Client: The target is a cyclophilin-like domain-containing protein from Actinomycetes.

Target sequence: MSATRVRLSTPDAEIVVRTADNPTSRDFVAKLPLTLTFEDFAGKEKISHLPERLTTGGSPGSVTRNGALIYYKPCSHLGFYYNADGGHDDDVITIGDIESGMRQLDHLEQGPVTVEVIE

Starting minibinder: DIERRLRGATAQEIADEMQRALKENPDFPEYKKYARILRNLRAKITGDSPKERAELRKAYLSFLKFARQ

The predicted pose of the binder on its target:
């Protein structure tokens, strides 16, 4: 089954995410395109607070891992893990995994990021 | 400033200061995430390496930023 892909881009960066199959990831895709800003969180992830909360019913928690794009329920933020601790968290829902552009994560902090569906 | 002071502190001292600050600031959305991060970093302290200090400084400075929002 082919997964929907999402592109996050700036003038200097392009990151492609292969989305997971859960209600939260589908709600995220349905709300695209978005323009988001990212910042570092604790040396663990690059995060962006979403303008609207995503639906979370029926979506499992996850084991944190590098290269995952996640939604954190308590704060309604997206996050890209680059220094994950590897623990399970019921509040961390997988939105997808980076397919390309992992080395460009720091570029997301430099200005507004366009987020759009590409498949 | 706090960044300068933290550069002179040991990993254990930074961890202890962050623990006190979390106890004093429990009512913000990211609290559980920072508490988990500190617990994991503290459990990994084996000495006072530059890497351990740097990770704890990043976590604590991040906490101070978000706790004030």
């Amino acid at each position: 089954m082919s997964a929907t892909r999402v592109r996050l881009s700036t003038p200097d960066a392009e990151i492609v995410v292969r989305t997971a199959d859960n209600p939260t990831s589908r709600d995220f895709v349905a709300k695209l395109p978005l323009t988001l800003t990212f910042e570092d969180f604790a040396g663990k992830e690059k995060i962006s607070h979403l303008p609207e909360r995503l639906t979370t019913g029926g979506s499992p928690g996850s084991v944190t891992r590098n290269g995952a794009l996640i939604y954190y329920k308590p704060c309604s933020h997206l996050g890209f893990y680059y220094n994950a601790d590897g623990g399970h968290d019921d509040d961390v829902i997988t939105i997808g995994d980076i397919e390309s552009g992992m080395r460009q994560l720091d570029h997301l902090e430099q200005g507004p990021v366009t987020v759009e569906v590409i498949e | 400033d706090i960044e300068r002071r933290l550069r002179g502190a040991t990993a254990q001292e930074i961890a202890d200061e962050m623990q006190r600050a979390l106890k004093e600031n429990p009512d913000f959305p990211e609290y559980k995430k920072y508490a988990r991060i500190l617990r994991n970093l503290r459990a990994k302290i084996t000495g006072d390496s530059p890497k351990e200090r740097a990770e704890l400084r990043k976590a604590y400075l991040s906490f101070l930023k978000f706790a004030r929002q």

Consultant: Every structure and outcome discussed here is a computational prediction, and none is an assay measurement.

Client: What does N40H, in the binder's third helix, do?

Consultant: It is predicted to impair binding severely. N40 hydrogen-bonds to target D85, and the bulkier histidine may be unable to keep that bond. The mutant cannot be placed reliably on the target, so this is an inference.

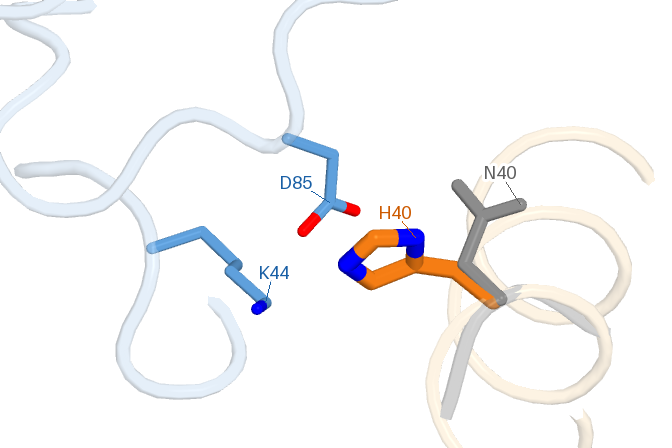
N40H overlaid on the starting pose, with the old side chain gray, the new one orange, and target K44 and D85 blue. Dashes in these pictures mark polar contacts in a single prediction; the discussion ignores those that don't recur across predictions.

Client: And K33H, in the same helix?

Consultant: That is predicted to be highly deleterious. K33 lies against target F41, Y72 and H77, forms a salt bridge with E45 and hydrogen-bonds to H77. The mutant's placement is uncertain, but histidine, shorter and mostly uncharged, probably cannot match lysine's reach or charge.

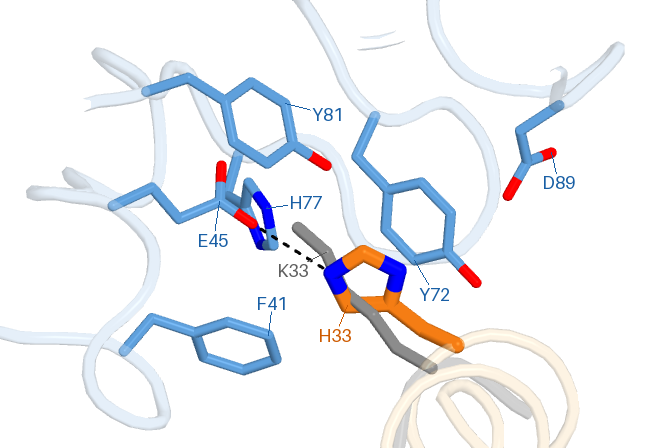
K33H among target F41, E45, Y72 and H77.

Client: What about reversing a charge on that helix with R36E?

Consultant: Affinity is expected to be sharply reduced. R36 only grazes target H88 and D89, yet a glutamate there could be repelled by D89. No dependable bound structure is available to confirm this, and the starting design remains the running best.

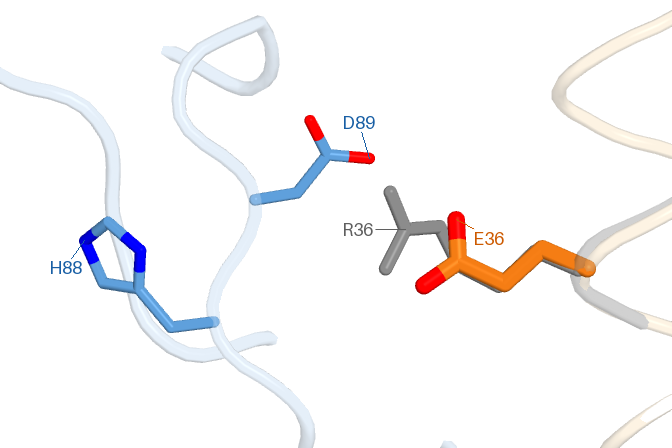
R36E overlaid on the starting pose near target H88 and D89.

Client: How does Y34F, also in helix 3, fare?

Consultant: It is predicted to improve binding greatly and becomes the running best. Either ring rests against target F41, and removing the hydroxyl may spare the cost of burying a polar group. Farther away, binder K44 gains a salt bridge with target D85, and binder E55 a hydrogen bond to target N83.

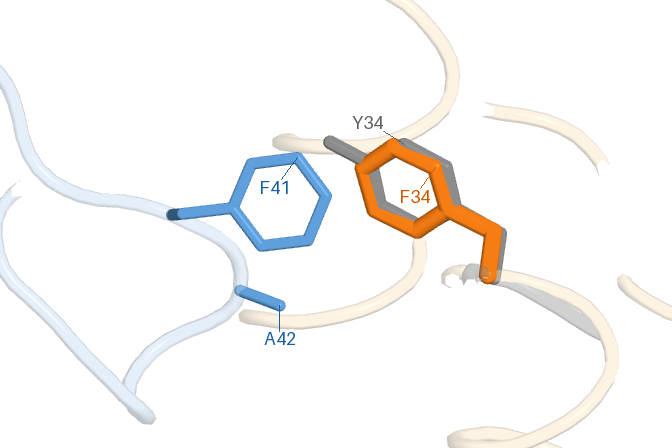
Y34F beside target F41 and A42.

Client: With F34 carried forward, what does L41K do?

Consultant: This change is predicted to be very harmful. L41, in helix 3, only brushes target K44, and the mutant has no trustworthy placement. A lysine might repel that target residue or unsettle the binder's own hydrophobic packing.

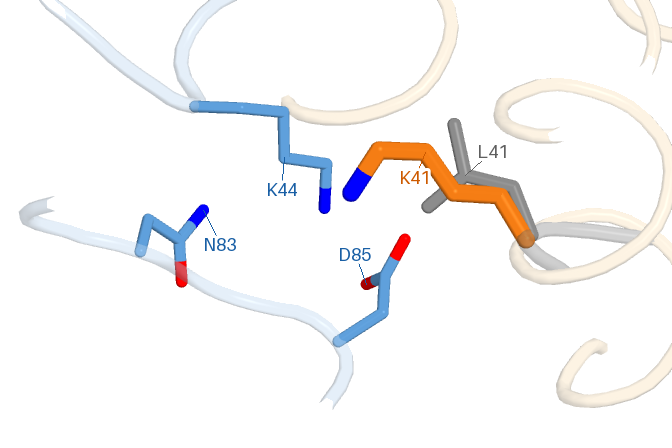
L41K overlaid on the earlier pose near target K44, N83 and D85.

Client: What happens with K33R?

Consultant: It is predicted to be neutral, so lysine stays. Arginine keeps the contacts with target F41, Y72, E45 and H77 and adds a hydrogen bond to Y81. Binder E30 also meets target H77, and binder R36 target D89. A long, positive side chain seems sufficient, with no clear return from the extras.

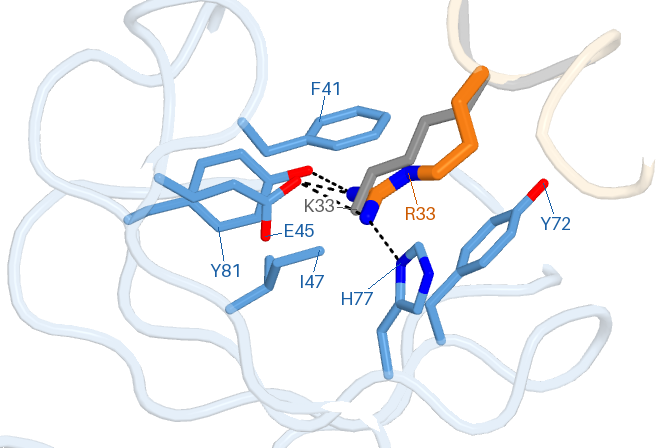
K33R among target F41, E45, Y72, H77 and Y81.

Client: And P50E, in the binder's fourth helix?

Consultant: The swap is predicted to be harmless, but offers no gain and is not kept. Neither proline nor glutamate makes lasting contact with the target, which fits that indifference.

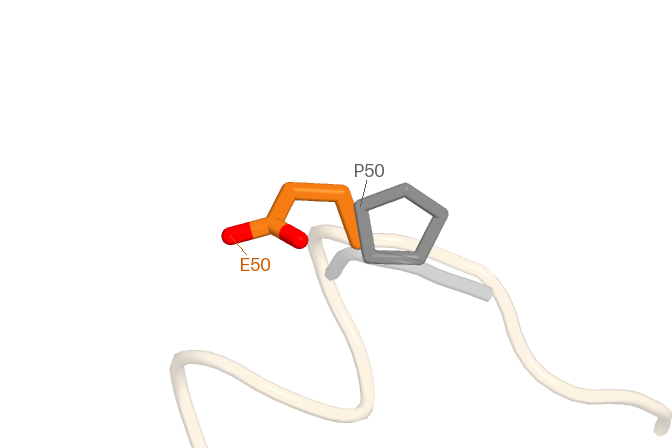
P50E, with no target residue near enough to be drawn.

Client: Back in helix 3, what comes of I37V?

Consultant: It is expected to enhance affinity, and the running best now carries both F34 and V37. Isoleucine sits against target F41 and K44, whereas valine, one carbon smaller, sits against A42 and K44. Binder R36 settles onto target D89, while binder S62 loses its packing against target A42. The smaller side chain may let the helix seat more comfortably.

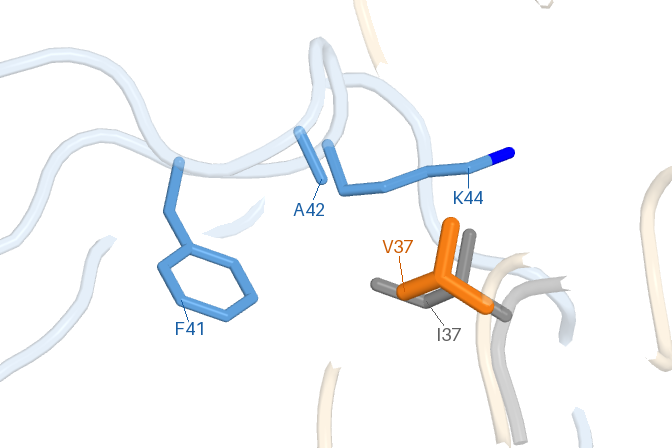
I37V beside target F41, A42 and K44.

Client: How does K33R behave alongside V37?

Consultant: Again it is predicted to be neutral, and K33 is retained. Arginine preserves the salt bridge to target E45 and hydrogen-bonds to Y81 as well as H77, though it stops packing against H77. Binder E30 picks up that contact, and binder K58 pairs with target D40, without net benefit.

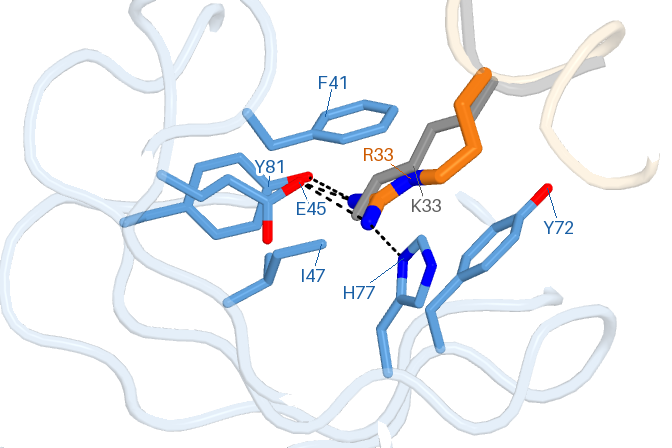
K33R in the V37 design, with target F41, E45, Y72, H77 and Y81.

Client: What if F34Y puts the hydroxyl back?

Consultant: That mutant is far inferior by the score. Both rings touch target F41 and A42, so the contacts do not explain the gap. Still, the comparison favors phenylalanine in both directions, suggesting that a hydroxyl is poorly accommodated on this nonpolar patch.

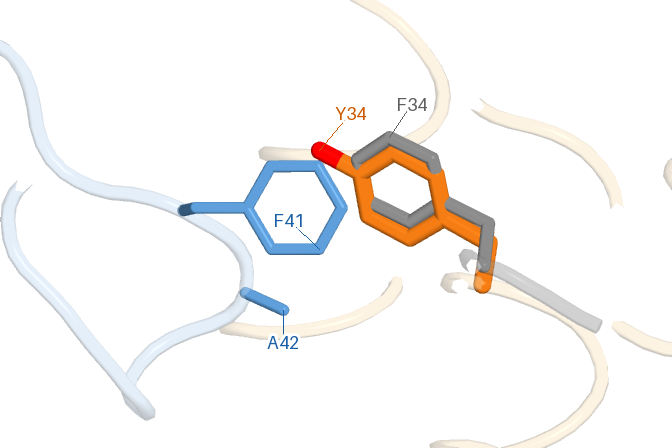
F34Y beside target F41 and A42.

Client: What about E30F, in the loop before helix 3?

Consultant: It is predicted to impair binding. Phenylalanine keeps the glutamate's contacts with target F41 and C75 and adds H77, but binder E55 loses its salt bridge to target K44 and its hydrogen bond to target N83. The ring may shift the binder, trading distant polar contacts for local packing.

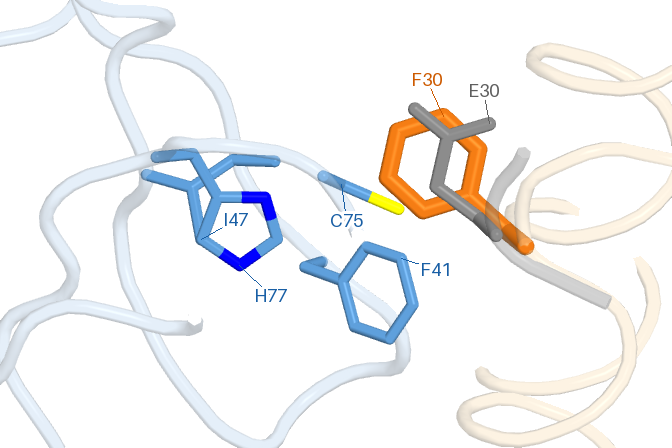
E30F near target F41, I47, C75 and H77.

Client: And F66H, in helix 4?

Consultant: This one is predicted to be strongly deleterious. F66 nestles against target E39, F41 and I47. Histidine still meets F41 and hydrogen-bonds to E39, but gives up I47. Salt bridges from binder K32 to target D91 and from binder E55 to target K44 also disappear. The new hydrogen bond apparently cannot replace a hydrophobic ring.

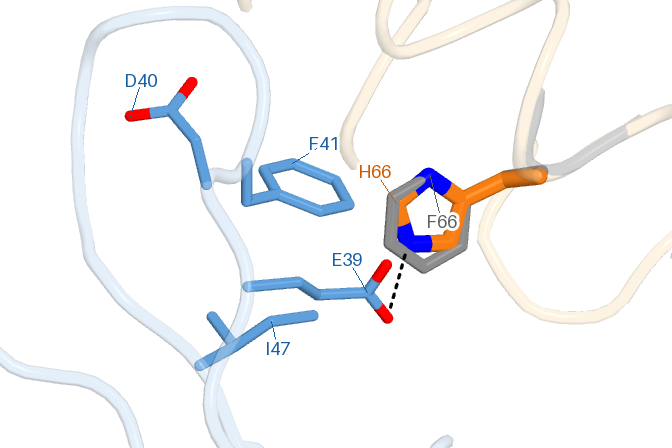
F66H beside target E39, F41 and I47.

Client: How does an aromatic residue do at position 33, as in K33Y?

Consultant: It is expected to reduce affinity substantially. Tyrosine contacts target F41, A42, E45 and Y72, but a hydrogen bond replaces the E45 salt bridge, and the bond to H77 is gone. Binder F66 gains target H49, while binder K32, R36 and V37 lose contacts with target D91, D89 and A42, respectively. Bulk seems a poor substitute for charge.

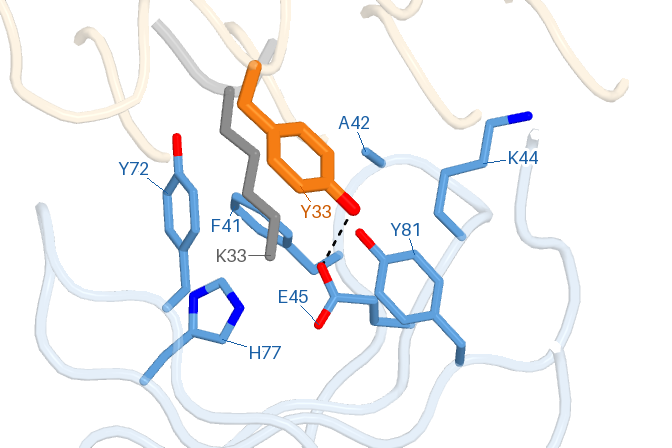
K33Y among target F41, A42, E45, Y72 and H77.

Client: And a small hydrophobic one, K33V?

Consultant: Valine is also predicted to be very harmful. It touches target F41 and Y72 but loses E45 and H77, and the binder's K32 and R36 again lose their contacts with target D91 and D89. With only arginine matching lysine, this position appears to need length and positive charge together.

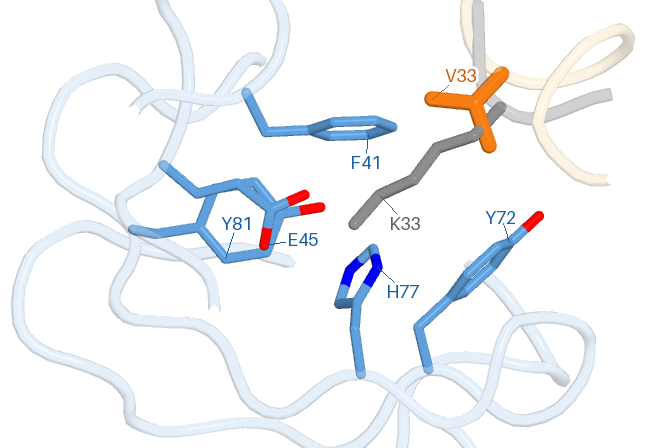
K33V among target F41, E45, Y72 and H77.

Client: What does Q69R do at the binder's C-terminus?

Consultant: It is predicted to be beneficial and joins F34 and V37 in the running best. Glutamine has no persistent partner, whereas arginine forms a salt bridge with target E39. That added charge pair, beside the patch covered by binder F66, plausibly explains the gain.

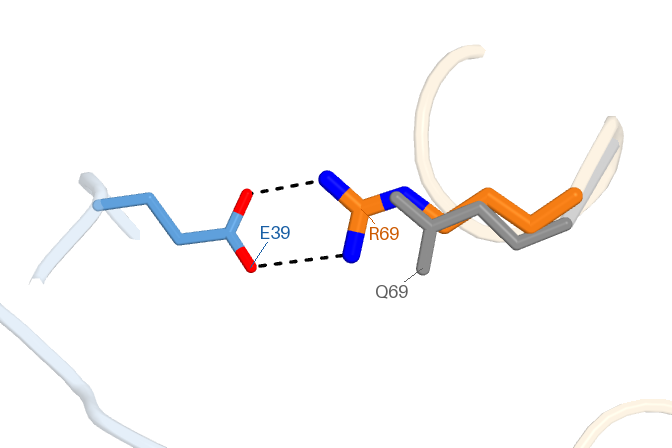
Q69R beside target E39.

Client: What about R4A, in the binder's first helix?

Consultant: Affinity is expected to be essentially unchanged, and R4 stays. Neither side chain engages the target consistently, so there is probably little to lose or gain.

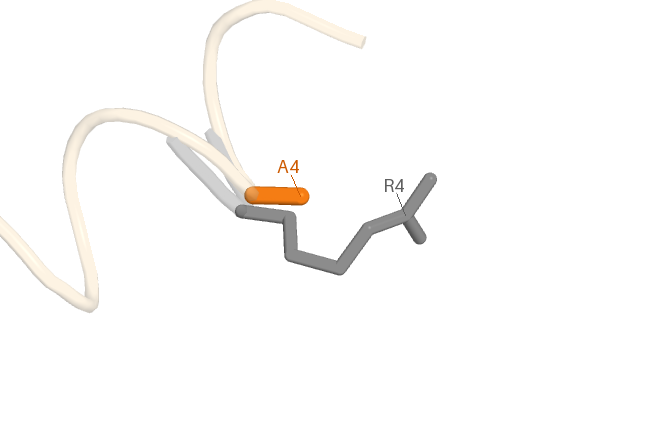
R4A, with no target residue close enough to appear.

Client: And shortening a side chain with E30D?

Consultant: Binding is predicted to be badly impaired. Aspartate keeps the charge, still touches target F41 and C75, and even adds a hydrogen bond to H77, so the contacts leave the loss unexplained. Since phenylalanine is also disfavored, glutamate's length and flexibility may matter in this loop.

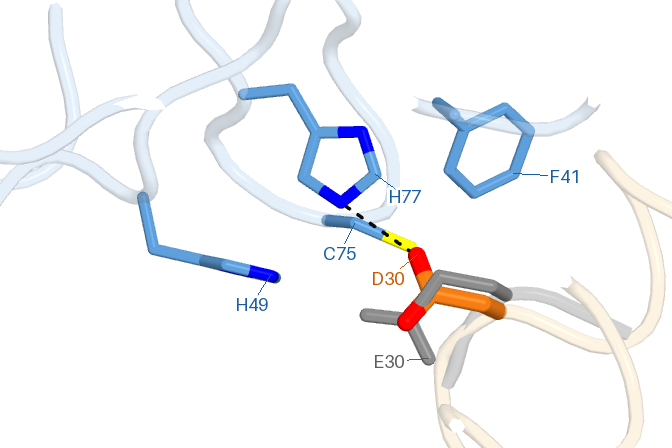
E30D near target F41, H49, C75 and H77.

Client: Which design is best overall?

Consultant: The one carrying Y34F, I37V and Q69R. It is predicted to bind far better than the start, and its interface is modelled with confidence.

Final minibinder: DIERRLRGATAQEIADEMQRALKENPDFPEYKKFARVLRNLRAKITGDSPKERAELRKAYLSFLKFARR

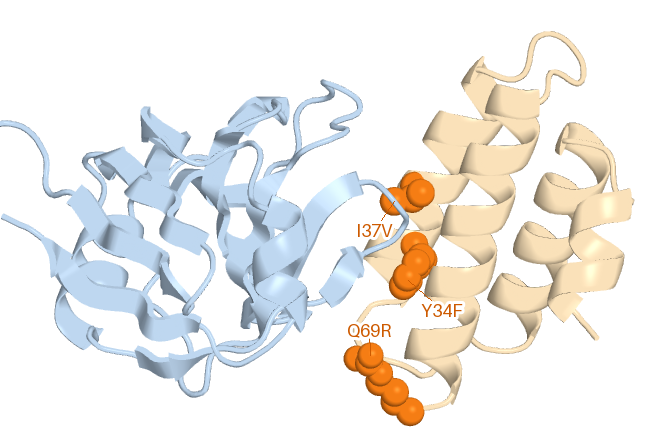
The final complex, with the target pale blue, the binder pale orange, and the side chains changed by Y34F, I37V and Q69R as orange spheres.

Client: What does this target want from a binder?

Consultant: The predictions favor close packing around target F41, supplied by binder E30, K33, F34 and F66. Among the residues tried, they prefer phenylalanine at 34 and 66, glutamate at 30, and a compact valine at neighboring 37.

Around that center, they favor partners for the target's acidic residues: lysine or arginine at binder 33 for E45, arginine at 36 for D89, asparagine at 40 for D85, and arginine at 69 for E39. Binder K44 also pairs with target D85, though no mutant tests it.

On the binder, they disfavor a short or uncharged residue at 33, a hydroxyl on the ring at 34, glutamate at 36, histidine at 40 or 66, lysine at 41, and aspartate or phenylalanine at 30. Positions 4 and 50, away from the interface, tolerate the changes tried. An extra contact alone is a poor guide to predicted affinity, especially when it costs an existing salt bridge or hydrophobic fit.